# Designing an antibody Fv against aminoglycoside N(6')-acetyltransferase type 1

The target, aminoglycoside N(6')-acetyltransferase type 1: METIHTATYLDLHELLPLFRDLWPDDEPTGLHQTLTEILSSNKFRIWVSRQDTTATGFIYVSIRYDYVEGADHSPTGFVEGIYVRPAFRKNGIAYRLLQAGEQWLREAGCRQIGSDMQFDNQMSFDFHHRAGFVEAGRLITFIKDL

The starting Fv, numbered sequentially along each chain: VH: EVQLVESGGGLVQPGKSLKLSCEASGFTFSGSLMHWVRQAPGRGLESVAYIDPNGDEAKYADAVKGRFTVSRDNAKNLLFLQMNILKSEDTAMYYCAREEESLEYWGQGTMVTVSS VL: DIQMTQSPSSLPASLGDRVTINCQASQDTGSYFNWYQQKPGKAPKLLIYYDDFLADGVPSRFSGSGSGRDSSFTISSLESEDIGSYYCQQRSSSAVTFGPGTKLEIK

Folding the sequences together gives this model.
Amino acid sequence: METIHTATYLDLHELLPLFRDLWPDDEPTGLHQTLTEILSSNKFRIWVSRQDTTATGFIYVSIRYDYVEGADHSPTGFVEGIYVRPAFRKNGIAYRLLQAGEQWLREAGCRQIGSDMQFDNQMSFDFHHRAGFVEAGRLITFIKDL
Amino acid sequence: EVQLVESGGGLVQPGKSLKLSCEASGFTFSGSLMHWVRQAPGRGLESVAYIDPNGDEAKYADAVKGRFTVSRDNAKNLLFLQMNILKSEDTAMYYCAREEESLEYWGQGTMVTVSS
Amino acid sequence: DIQMTQSPSSLPASLGDRVTINCQASQDTGSYFNWYQQKPGKAPKLLIYYDDFLADGVPSRFSGSGSGRDSSFTISSLESEDIGSYYCQQRSSSAVTFGPGTKLEIK
């Protein structure tokens, strides 16, 4: 049976592997503290999807008051991360996670929701397109060592 | 130099109550999940309870639900375990532990003996 | 609730042996496994977290793995200081559970 629920500190150790799967290049030793801070904040919220007792995915959203590309209203919701384990994909779980995040953001007064992706991530592009996002822009960034 | 010092153990009769304390130092106590773990003599480790950083949520082992209450005073860096309706099977060494990535830091324990 | 098993429950071994202890959870919670050592009369000490990360100050002869409901813990070459009891542990949203322990002895 699928469930989707707001995350609390009780879910922290099931979120750890999911966050590491989504951001494998990030240092894992600080992630517990990061999740603790996210779970204690009124500006962030996480939902966890489950099949029976097993955590299958999450969405991590924020309320932003600063600039969001393409936004006309403040505050603006933002998808900080969304992930479903490969074995549970193609079952609409990511879309239902997004719906939960959108509802909370709407209740918080957000009229728009932003998201971003890496330029070459076709899977993320297809998800955003099907979920009703409209491309607001593309960024090319440069850096030079001094 | 994380330090956790348990106190309040002792000999107590079945059906009575006892309150354990754990004094924490060397870290930001209010930012940490905290645990009580017990070990009966000659037996394995058993999680008893844990509590979130704000004291808003706690979880308990089935064997102690309704009898034990974990709480914290973040201003004084204290963790508590209120143990009511004690049973002989509650006889154990009780450890306080701090969660960082997992349970990295443990106190020395305080012994609780429940005997008539 | 999650129940944990460990095998073997007691493990006599010789210095220099490769030692493996296995652990199984009753359900796949999606959480990592952790491993603790407890020497007689001492508090437990974290050895392995997140399936396969060594805790600070833990010798590299210790290692761990995890997949689904299963975890294993290995000492590549047993030393006399490794005598003690070893516990796997897993945490889910419903419970924090330790395995029953494995007593490691020099034979």
């Amino acid at each position: 049976m699928e469930t989707i629920h707001t995350a609390t500190y009780l879910d922290l150790h099931e979120l750890l592997p999911l966050f590491r799967d989504l951001w494998p290049d990030d240092e894992p030793t600080g992630l517990h503290q990061t999740l603790t801070e996210i779970l204690s904040s009124n500006k962030f919220r996480i939902w966890v999807s489950r099949q029976d007792t097993t955590a299958t995915g999450f969405i991590y959203v924020s309320i932003r008051y600063d600039y969001v590309e393409g936004a006309d209203h403040s505050p603006t919701g933002f998808v900080e991360g969304i992930y479903v384990r490969p074995a549970f994909r193609k079952n609409g779980i990511a879309y239902r996670l997004l719906q939960a995040g959108e509802q909370w953001l709407r209740e918080a007064g957000c009229r728009q929701i932003g998201s971003d992706m890496q330029f070459d991530n076709q899977m993320s592009f297809d998800f955003h397109h099907r979920a009703g996002f409209v491309e607001a822009g593309r960024l090319i960034t440069f850096i030079k060592d001094l | 130099e994380v330090q956790l010092v348990e106190s309040g153990g002792g000999l107590v009769q079945p059906g009575k109550s006892l309150k354990l304390s754990c004094e924490a130092s060397g870290f930001t106590f209010s930012g940490s999940l905290m645990h009580w773990v017990r070990q009966a003599p000659g037996r394995g480790l058993e999680s008893v309870a844990y509590i979130d950083p704000n004291g808003d949520e706690a979880k308990y082992a089935d064997a102690v639900k309704g009898r034990f209450t974990v709480s914290r005073d973040n201003a004084k860096n204290l963790l508590f375990l209120q143990m009511n309706i004690l049973k002989s099977e509650d006889t154990a060494m009780y450890y306080c532990a701090r969660e960082e990535e997992s349970l990295e830091y443990w106190g020395q324990g305080t012994m609780v003996t429940v005997s008539s | 609730d999650i129940q944990m098993t460990q095998s073997p429950s007691s493990l006599p071994a010789s210095l220099g042996d490769r030692v493996t202890i296995n652990c199984q959870a009753s359900q796949d919670t999606g959480s990592y496994f952790n491993w603790y050592q407890q020497k007689p009369g001492k508090a437990p000490k974290l050895l392995i977290y997140y399936d396969d990360f060594l805790a600070d100050g833990v010798p590299s002869r210790f290692s761990g793995s995890g997949s689904g409901r299963d975890s294993s813990f290995t000492i590549s070459s047993l030393e006399s200081e490794d005598i003690g009891s070893y516990y796997c542990q897993q945490r889910s949203s419903s419970a924090v559970t330790f395995g029953p322990g494995t007593k490691l002895e020099i034979k």

Every structure and binding outcome described here was computed rather than measured.

## Design 1: heavy G31K + heavy E99D

When heavy G31K + heavy E99D was modeled, the complex was severely destabilized relative to the starting design. Heavy Gly31, in CDR-H1, had only grazed target Gln33 and Thr36, while heavy Glu99, in CDR-H3, had packed against and hydrogen-bonded to target His13 and His32. The variant could not be placed reliably on the target, so neither change could be singled out as the cause. Both were dropped.

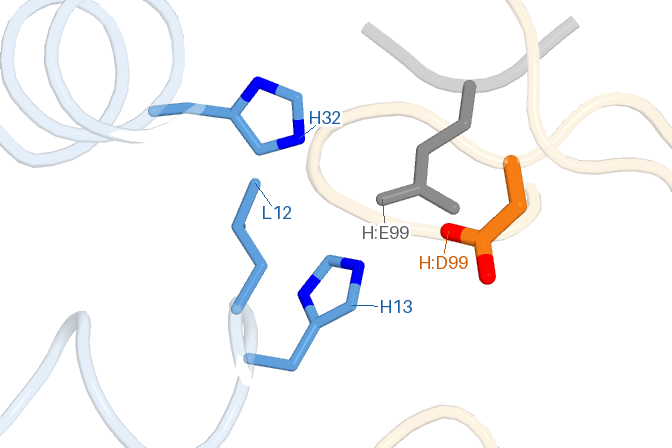
Heavy E99D near target Leu12, His13 and His32, with the old side chain in gray, the new one in orange and target residues in blue. Throughout, dashed lines are the polar contacts of just the one model drawn; the text goes by what most predictions agree on, which may be fewer bonds.

## Design 2: heavy E99D + light F53R

With heavy E99D + light F53R, the binder was predicted to hold the target about as firmly as before. The shorter heavy Asp99 kept the hydrogen bond to target His13 but no longer reached His32. In CDR-L2, light Phe53 had lain against target Arg20 and Pro28; arginine kept the Pro28 contact and formed a salt bridge with target Glu27.

The pose shifted, adding a hydrogen bond from heavy Glu101 to target Thr29 while losing those from light Gln27 and Asp28 to target Thr53 and Thr54. Gains and losses apparently canceled, and the starting design stayed.

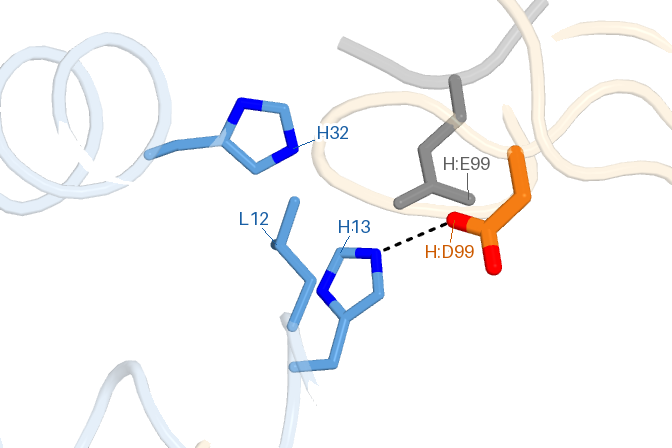
Heavy E99D with target Leu12, His13 and His32.

## Design 3: heavy Y50I + light S93N

The affinity of the heavy Y50I + light S93N variant was estimated to be lower than that of the best design so far. Heavy Tyr50, in CDR-H2, had rested on target Leu10, whereas isoleucine made no steady contact. Light Ser93, in CDR-L3, had packed against target Leu10 and Asp11 and hydrogen-bonded to Arg50 and, through its own backbone, to Glu14. Asparagine only brushed this patch, perhaps being too large for the niche. Either loss could have mattered, and neither change was kept.

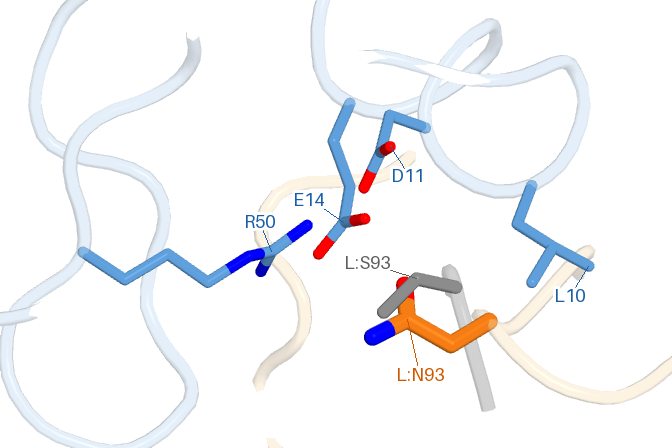
Light S93N among target Leu10, Asp11, Glu14 and Arg50.

## Design 4: heavy E101L

Versus the best design so far, heavy E101L was predicted to bind worse. Heavy Glu101 had sat loosely beside target His13, Pro28, Thr29, Gly30 and His32. Leucine packed onto target His32, but heavy Glu99 lost its hydrogen bond and packing with that same histidine. A greasy contact seemed a poor exchange for the polar one, and the change was discarded.

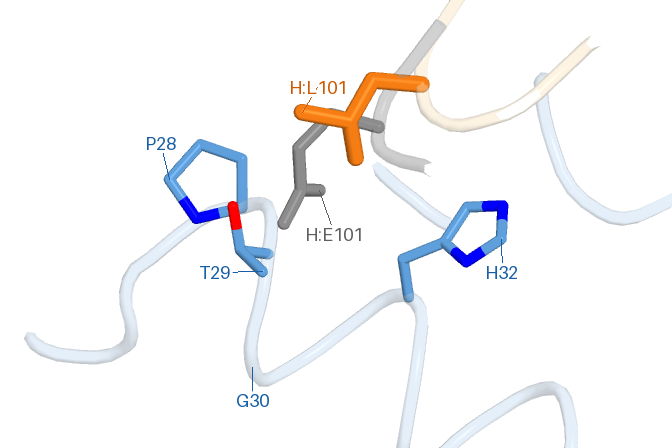
Heavy E101L beside target Pro28, Thr29, Gly30 and His32.

## Design 5: light T29M + light Y49T

Modeling suggested that, upon light T29M + light Y49T, the binder lost a great deal of affinity. Light Thr29, in CDR-L1, had been in marginal contact with target Glu14, Thr54 and Ala55, and the framework residue light Tyr49 with target Thr29. No dependable pose emerged for the variant. Such faint contacts did not explain the loss, though either residue might have supported the neighboring loops. The pair was dropped.

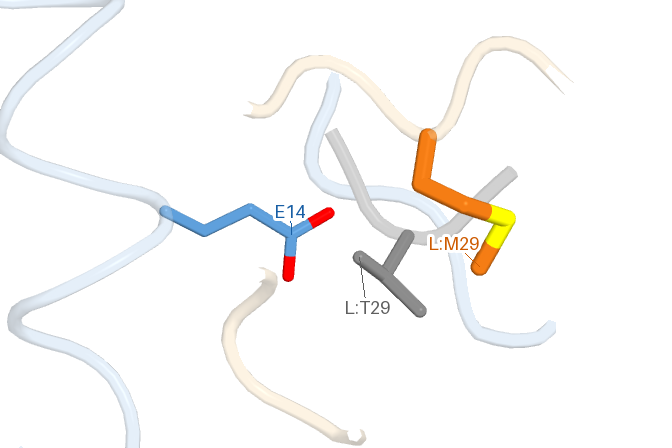
Light T29M near target Glu14.

## Design 6: heavy S102A

When heavy S102A was modeled, the complex was destabilized. Neither serine nor alanine at this CDR-H3 position touched the target consistently, so the contacts offered no explanation. The hydroxyl may have helped to shape the loop, and serine was retained.

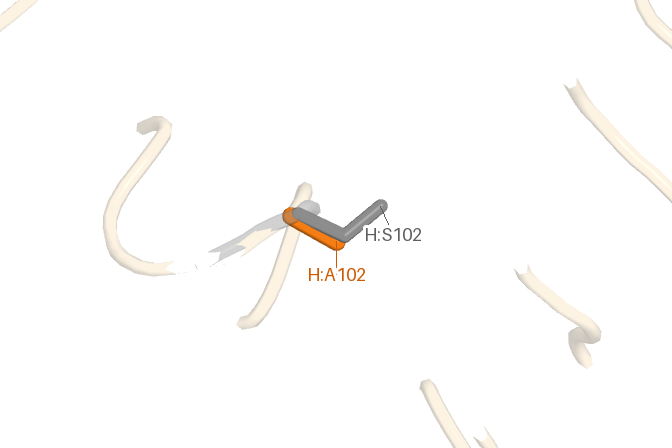
Heavy S102A, with no target residue close enough to be drawn.

## Design 7: light Y50E

With light Y50E, the binder was expected to hold the target less firmly. Light Tyr50, in CDR-L2, had packed on target Leu16. Glutamate gave that up for a salt bridge with target Arg20, and light Ser93 gained a hydrogen bond to target Glu14. Surface salt bridges compete with water and often contribute little, so this one probably could not repay the lost hydrophobic packing. The tyrosine stayed.

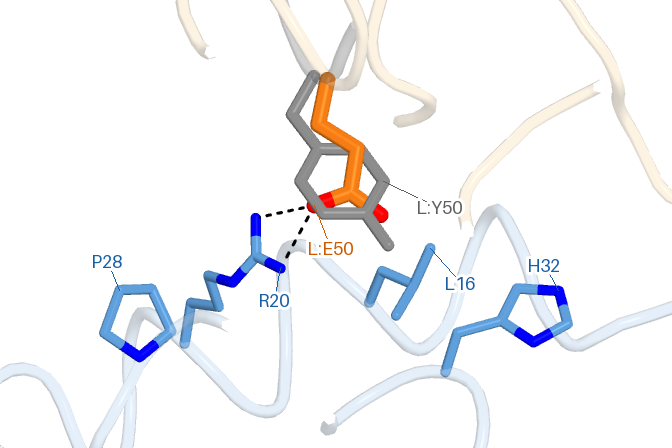
Light Y50E with target Leu16, Arg20, Pro28 and His32.

## Design 8: light Y32L

The light Y32L variant's affinity was estimated to be far below that of the best design so far. Light Tyr32, in CDR-L1, had spread across Leu16, Pro17 and Arg20 on a target helix and hydrogen-bonded to the arginine. With leucine, the model found no convincing way to dock the Fv. Hydrophobicity alone was apparently not enough: the site seemed to need the broad ring, its hydroxyl or both. The change was rejected.

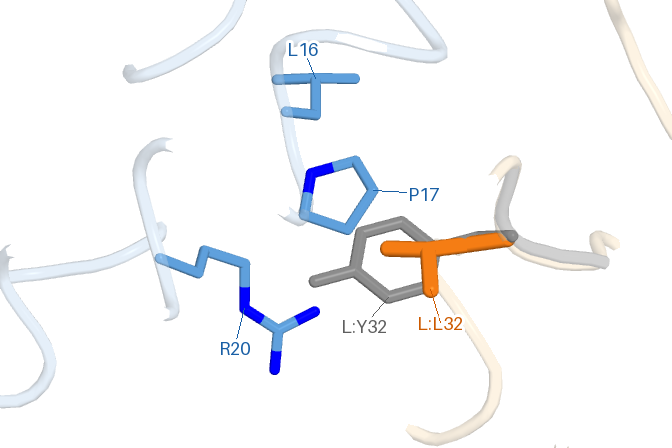
Light Y32L facing target Leu16, Pro17 and Arg20.

## Design 9: heavy E101H + light R91P

Compared with the starting design, heavy E101H + light R91P was predicted to bind better. Where glutamate had made only glancing contacts, heavy His101 packed on target Thr29 and hydrogen-bonded to its backbone. In CDR-L3, light Arg91 had hydrogen-bonded to target His13 and the Tyr9 backbone; proline gave up those bonds but still packed on His13. Light Phe53 also picked up target Thr29, and light Ser93 gained a hydrogen bond to target Glu14.

Histidine can both pack and hydrogen-bond, which leucine could not, and proline may have stiffened its loop. The credit could not be divided, and the pair became the best design so far.

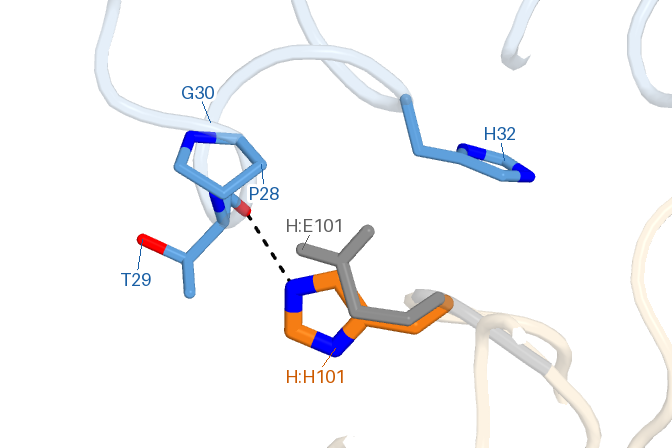
Heavy E101H beside target Pro28, Thr29, Gly30 and His32.

## Design 10: heavy G31K + light S31Y

Modeling suggested that adding heavy G31K + light S31Y cost the binder much of its affinity. Heavy Lys31 only skimmed target Thr36, as glycine had. In CDR-L1, light Ser31 had packed on target His13, and tyrosine extended that contact to Glu14. Elsewhere, heavy Leu33 came off target Tyr9, and light Gln27 and Asp28 lost their hydrogen bonds to target Thr53 and Thr54.

Heavy G31K had also figured in the large predicted loss of design 1, hinting that its loop needed glycine's small size or flexibility. Design 9 remained the best so far.

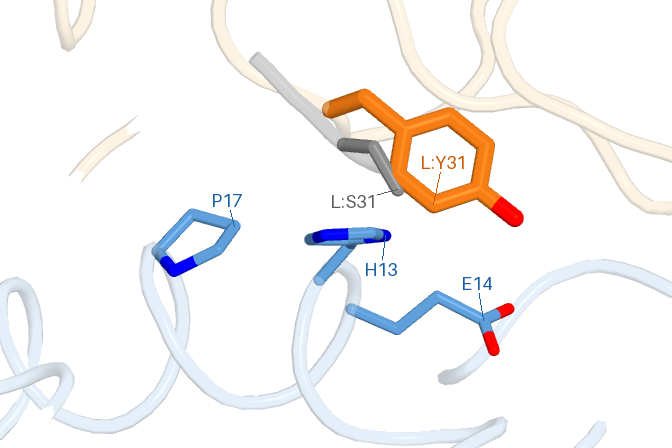
Light S31Y with target His13, Glu14 and Pro17.

## Design 11: heavy E99D + light S31Y

When heavy E99D + light S31Y was modeled on design 9, the complex was stabilized. Light Tyr31 left serine's contact with target His13, packed on target Glu14 and Ala55, and hydrogen-bonded to Glu14 and the Ala55 backbone. It thus bridged a helix and a strand, a span beyond serine's reach. Heavy Asp99 gave up glutamate's hold on target His32 but kept the hydrogen bond to His13 and packed against it.

The pose shifted. Heavy His101 now packed on target His32 but lost its hydrogen bond to Thr29, heavy Asp52 moved from target Tyr9 to Leu10, and heavy Lys59 came close to the like-charged target Arg50. Each change had previously fared badly alongside heavy G31K, which strengthened the suspicion against that lysine. Both were carried forward, their separate contributions unresolved.

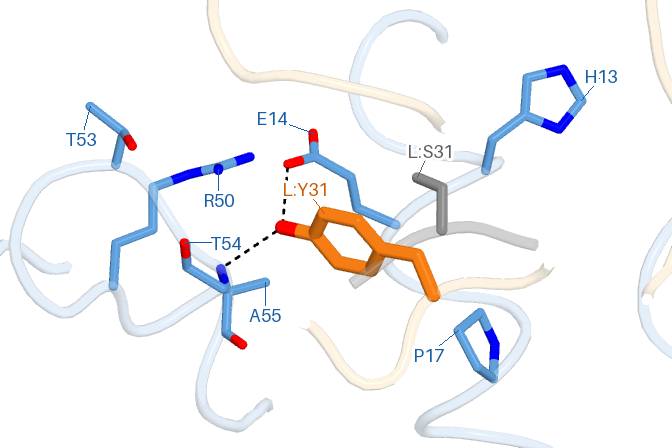
Light S31Y among target His13, Glu14, Pro17, Arg50, Thr53, Thr54 and Ala55.

## Design 12: heavy L33F + light Y49L

With heavy L33F + light Y49L, the binder was predicted to hold the target far less firmly. Heavy Leu33, in CDR-H1, had packed on target Tyr9, while light Tyr49 had scarcely reached target Thr29. The variant yielded no trustworthy pose. Phenylalanine may have crowded target Tyr9, or, as was possible in design 5, the framework tyrosine may have been needed to brace the loops. Neither change was kept.

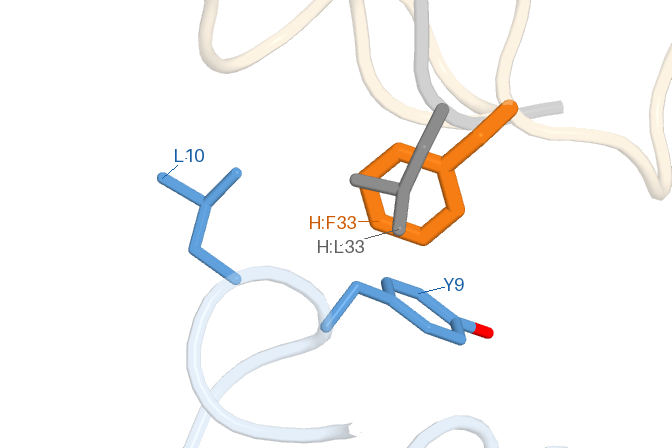
Heavy L33F near target Tyr9 and Leu10.

## Design 13: heavy A58L

The heavy A58L variant's affinity was estimated to be close to that of the best design so far. Like alanine, leucine at this CDR-H2 position only brushed target Leu10, so the extra bulk seemed to find little to pack against. Neighboring heavy Lys59 gained a hydrogen bond to the target Leu10 backbone and a salt bridge with Glu14, and light Phe53 packed on target Thr29. These brought no clear predicted benefit, and design 11 stayed.

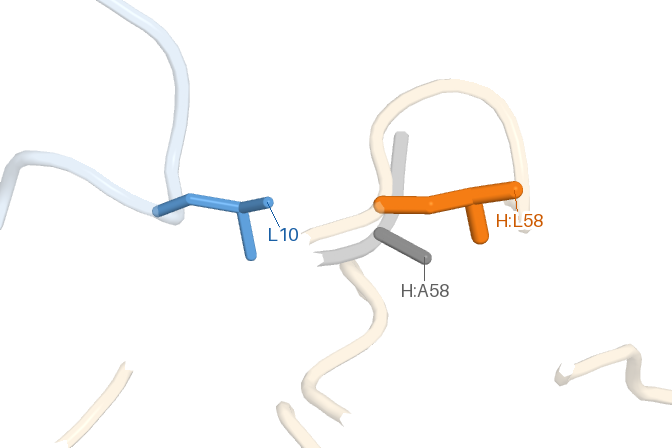
Heavy A58L beside target Leu10.

## Design 14: heavy Y50I

Versus design 11, heavy Y50I was predicted to bind better. Heavy Tyr50 had by now been packing on target Leu10 and hydrogen-bonding to its backbone; isoleucine kept only the packing. Heavy Lys59 bonded to that backbone instead, formed a salt bridge with target Glu14 and was no longer close to target Arg50. Light Phe53 packed on target Thr29.

The new contacts had also appeared in design 13 without a gain, so the smaller side chain's fit against target Leu10, or relief of the charge repulsion, may have mattered more. In design 3, isoleucine had missed the target, but that was on an earlier background and alongside light S93N. This time the change was carried forward.

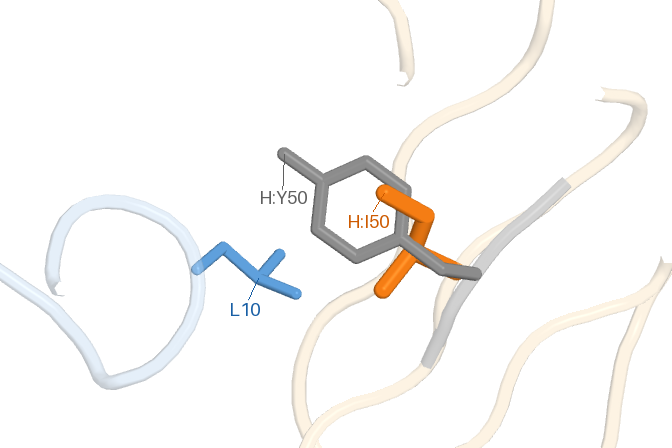
Heavy Y50I against target Leu10.

## Design 15: heavy P53V + heavy H101A

Modeling suggested that the binder lost affinity upon heavy P53V + heavy H101A. In CDR-H2, valine packed on target Tyr9 as proline had. Heavy His101 had packed on target Thr29 and His32, whereas alanine only grazed His13 and His32, and light Phe53 also came off target Thr29. The missing histidine ring was the more visible loss, though proline's rigidity may have counted too. Both changes were dropped.

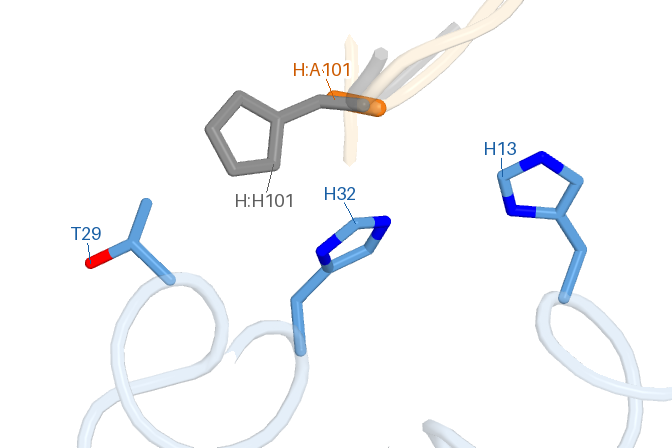
Heavy H101A with target His13, Thr29 and His32.

## The final design and what this target wants

Design 14 was the best overall, with a confidently modeled interface and much stronger predicted binding than the start. It carried heavy Y50I + E99D + E101H and light S31Y + R91P.

Its sequence: VH: EVQLVESGGGLVQPGKSLKLSCEASGFTFSGSLMHWVRQAPGRGLESVAIIDPNGDEAKYADAVKGRFTVSRDNAKNLLFLQMNILKSEDTAMYYCARDEHSLEYWGQGTMVTVSS VL: DIQMTQSPSSLPASLGDRVTINCQASQDTGYYFNWYQQKPGKAPKLLIYYDDFLADGVPSRFSGSGSGRDSSFTISSLESEDIGSYYCQQPSSSAVTFGPGTKLEIK

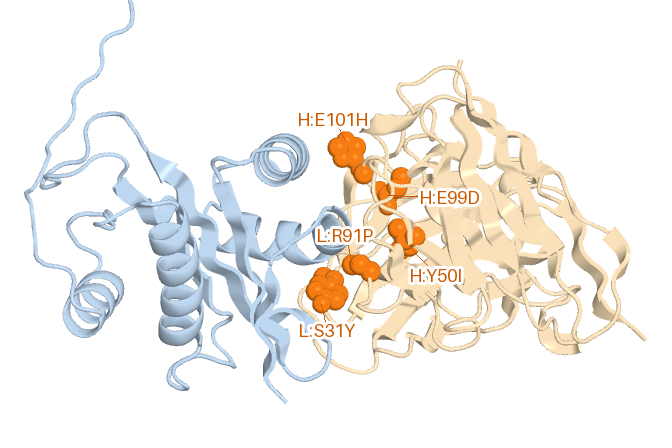
The whole final complex, with the target in pale blue, the binder in pale orange and side chains that differ from the start as orange spheres.

The predictions favored compact hydrophobic side chains over target Tyr9 and Leu10, namely heavy Leu33, Pro53 and, in the final pose, Ile50, with heavy Lys59 alongside to pair with target Glu14. Target His13 was served by a carboxylate at heavy 99 and by packing from light Pro91. At target Thr29 and His32, the favored designs had a polar ring at heavy 101, while the heavy Glu100 backbone bonded to His32.

On the light chain, the models favored aromatics: Tyr32 on target Leu16 and Pro17, Tyr50 and Phe53 around target Pro28 and Thr29, and Tyr31 spanning target Glu14 and Ala55. Light Asp28 added a salt bridge to target Arg85 at the edge.

The clearest things to avoid, each predicted to weaken binding on its own, were leucine at light 32 or heavy 101, glutamate at light 50 and alanine at heavy 102. Paired changes argued less directly for keeping heavy Gly31, light Tyr49 and light Ser93. A new salt bridge alone was no guarantee of a predicted gain; the models favored broad packing with hydrogen bonds close beside it.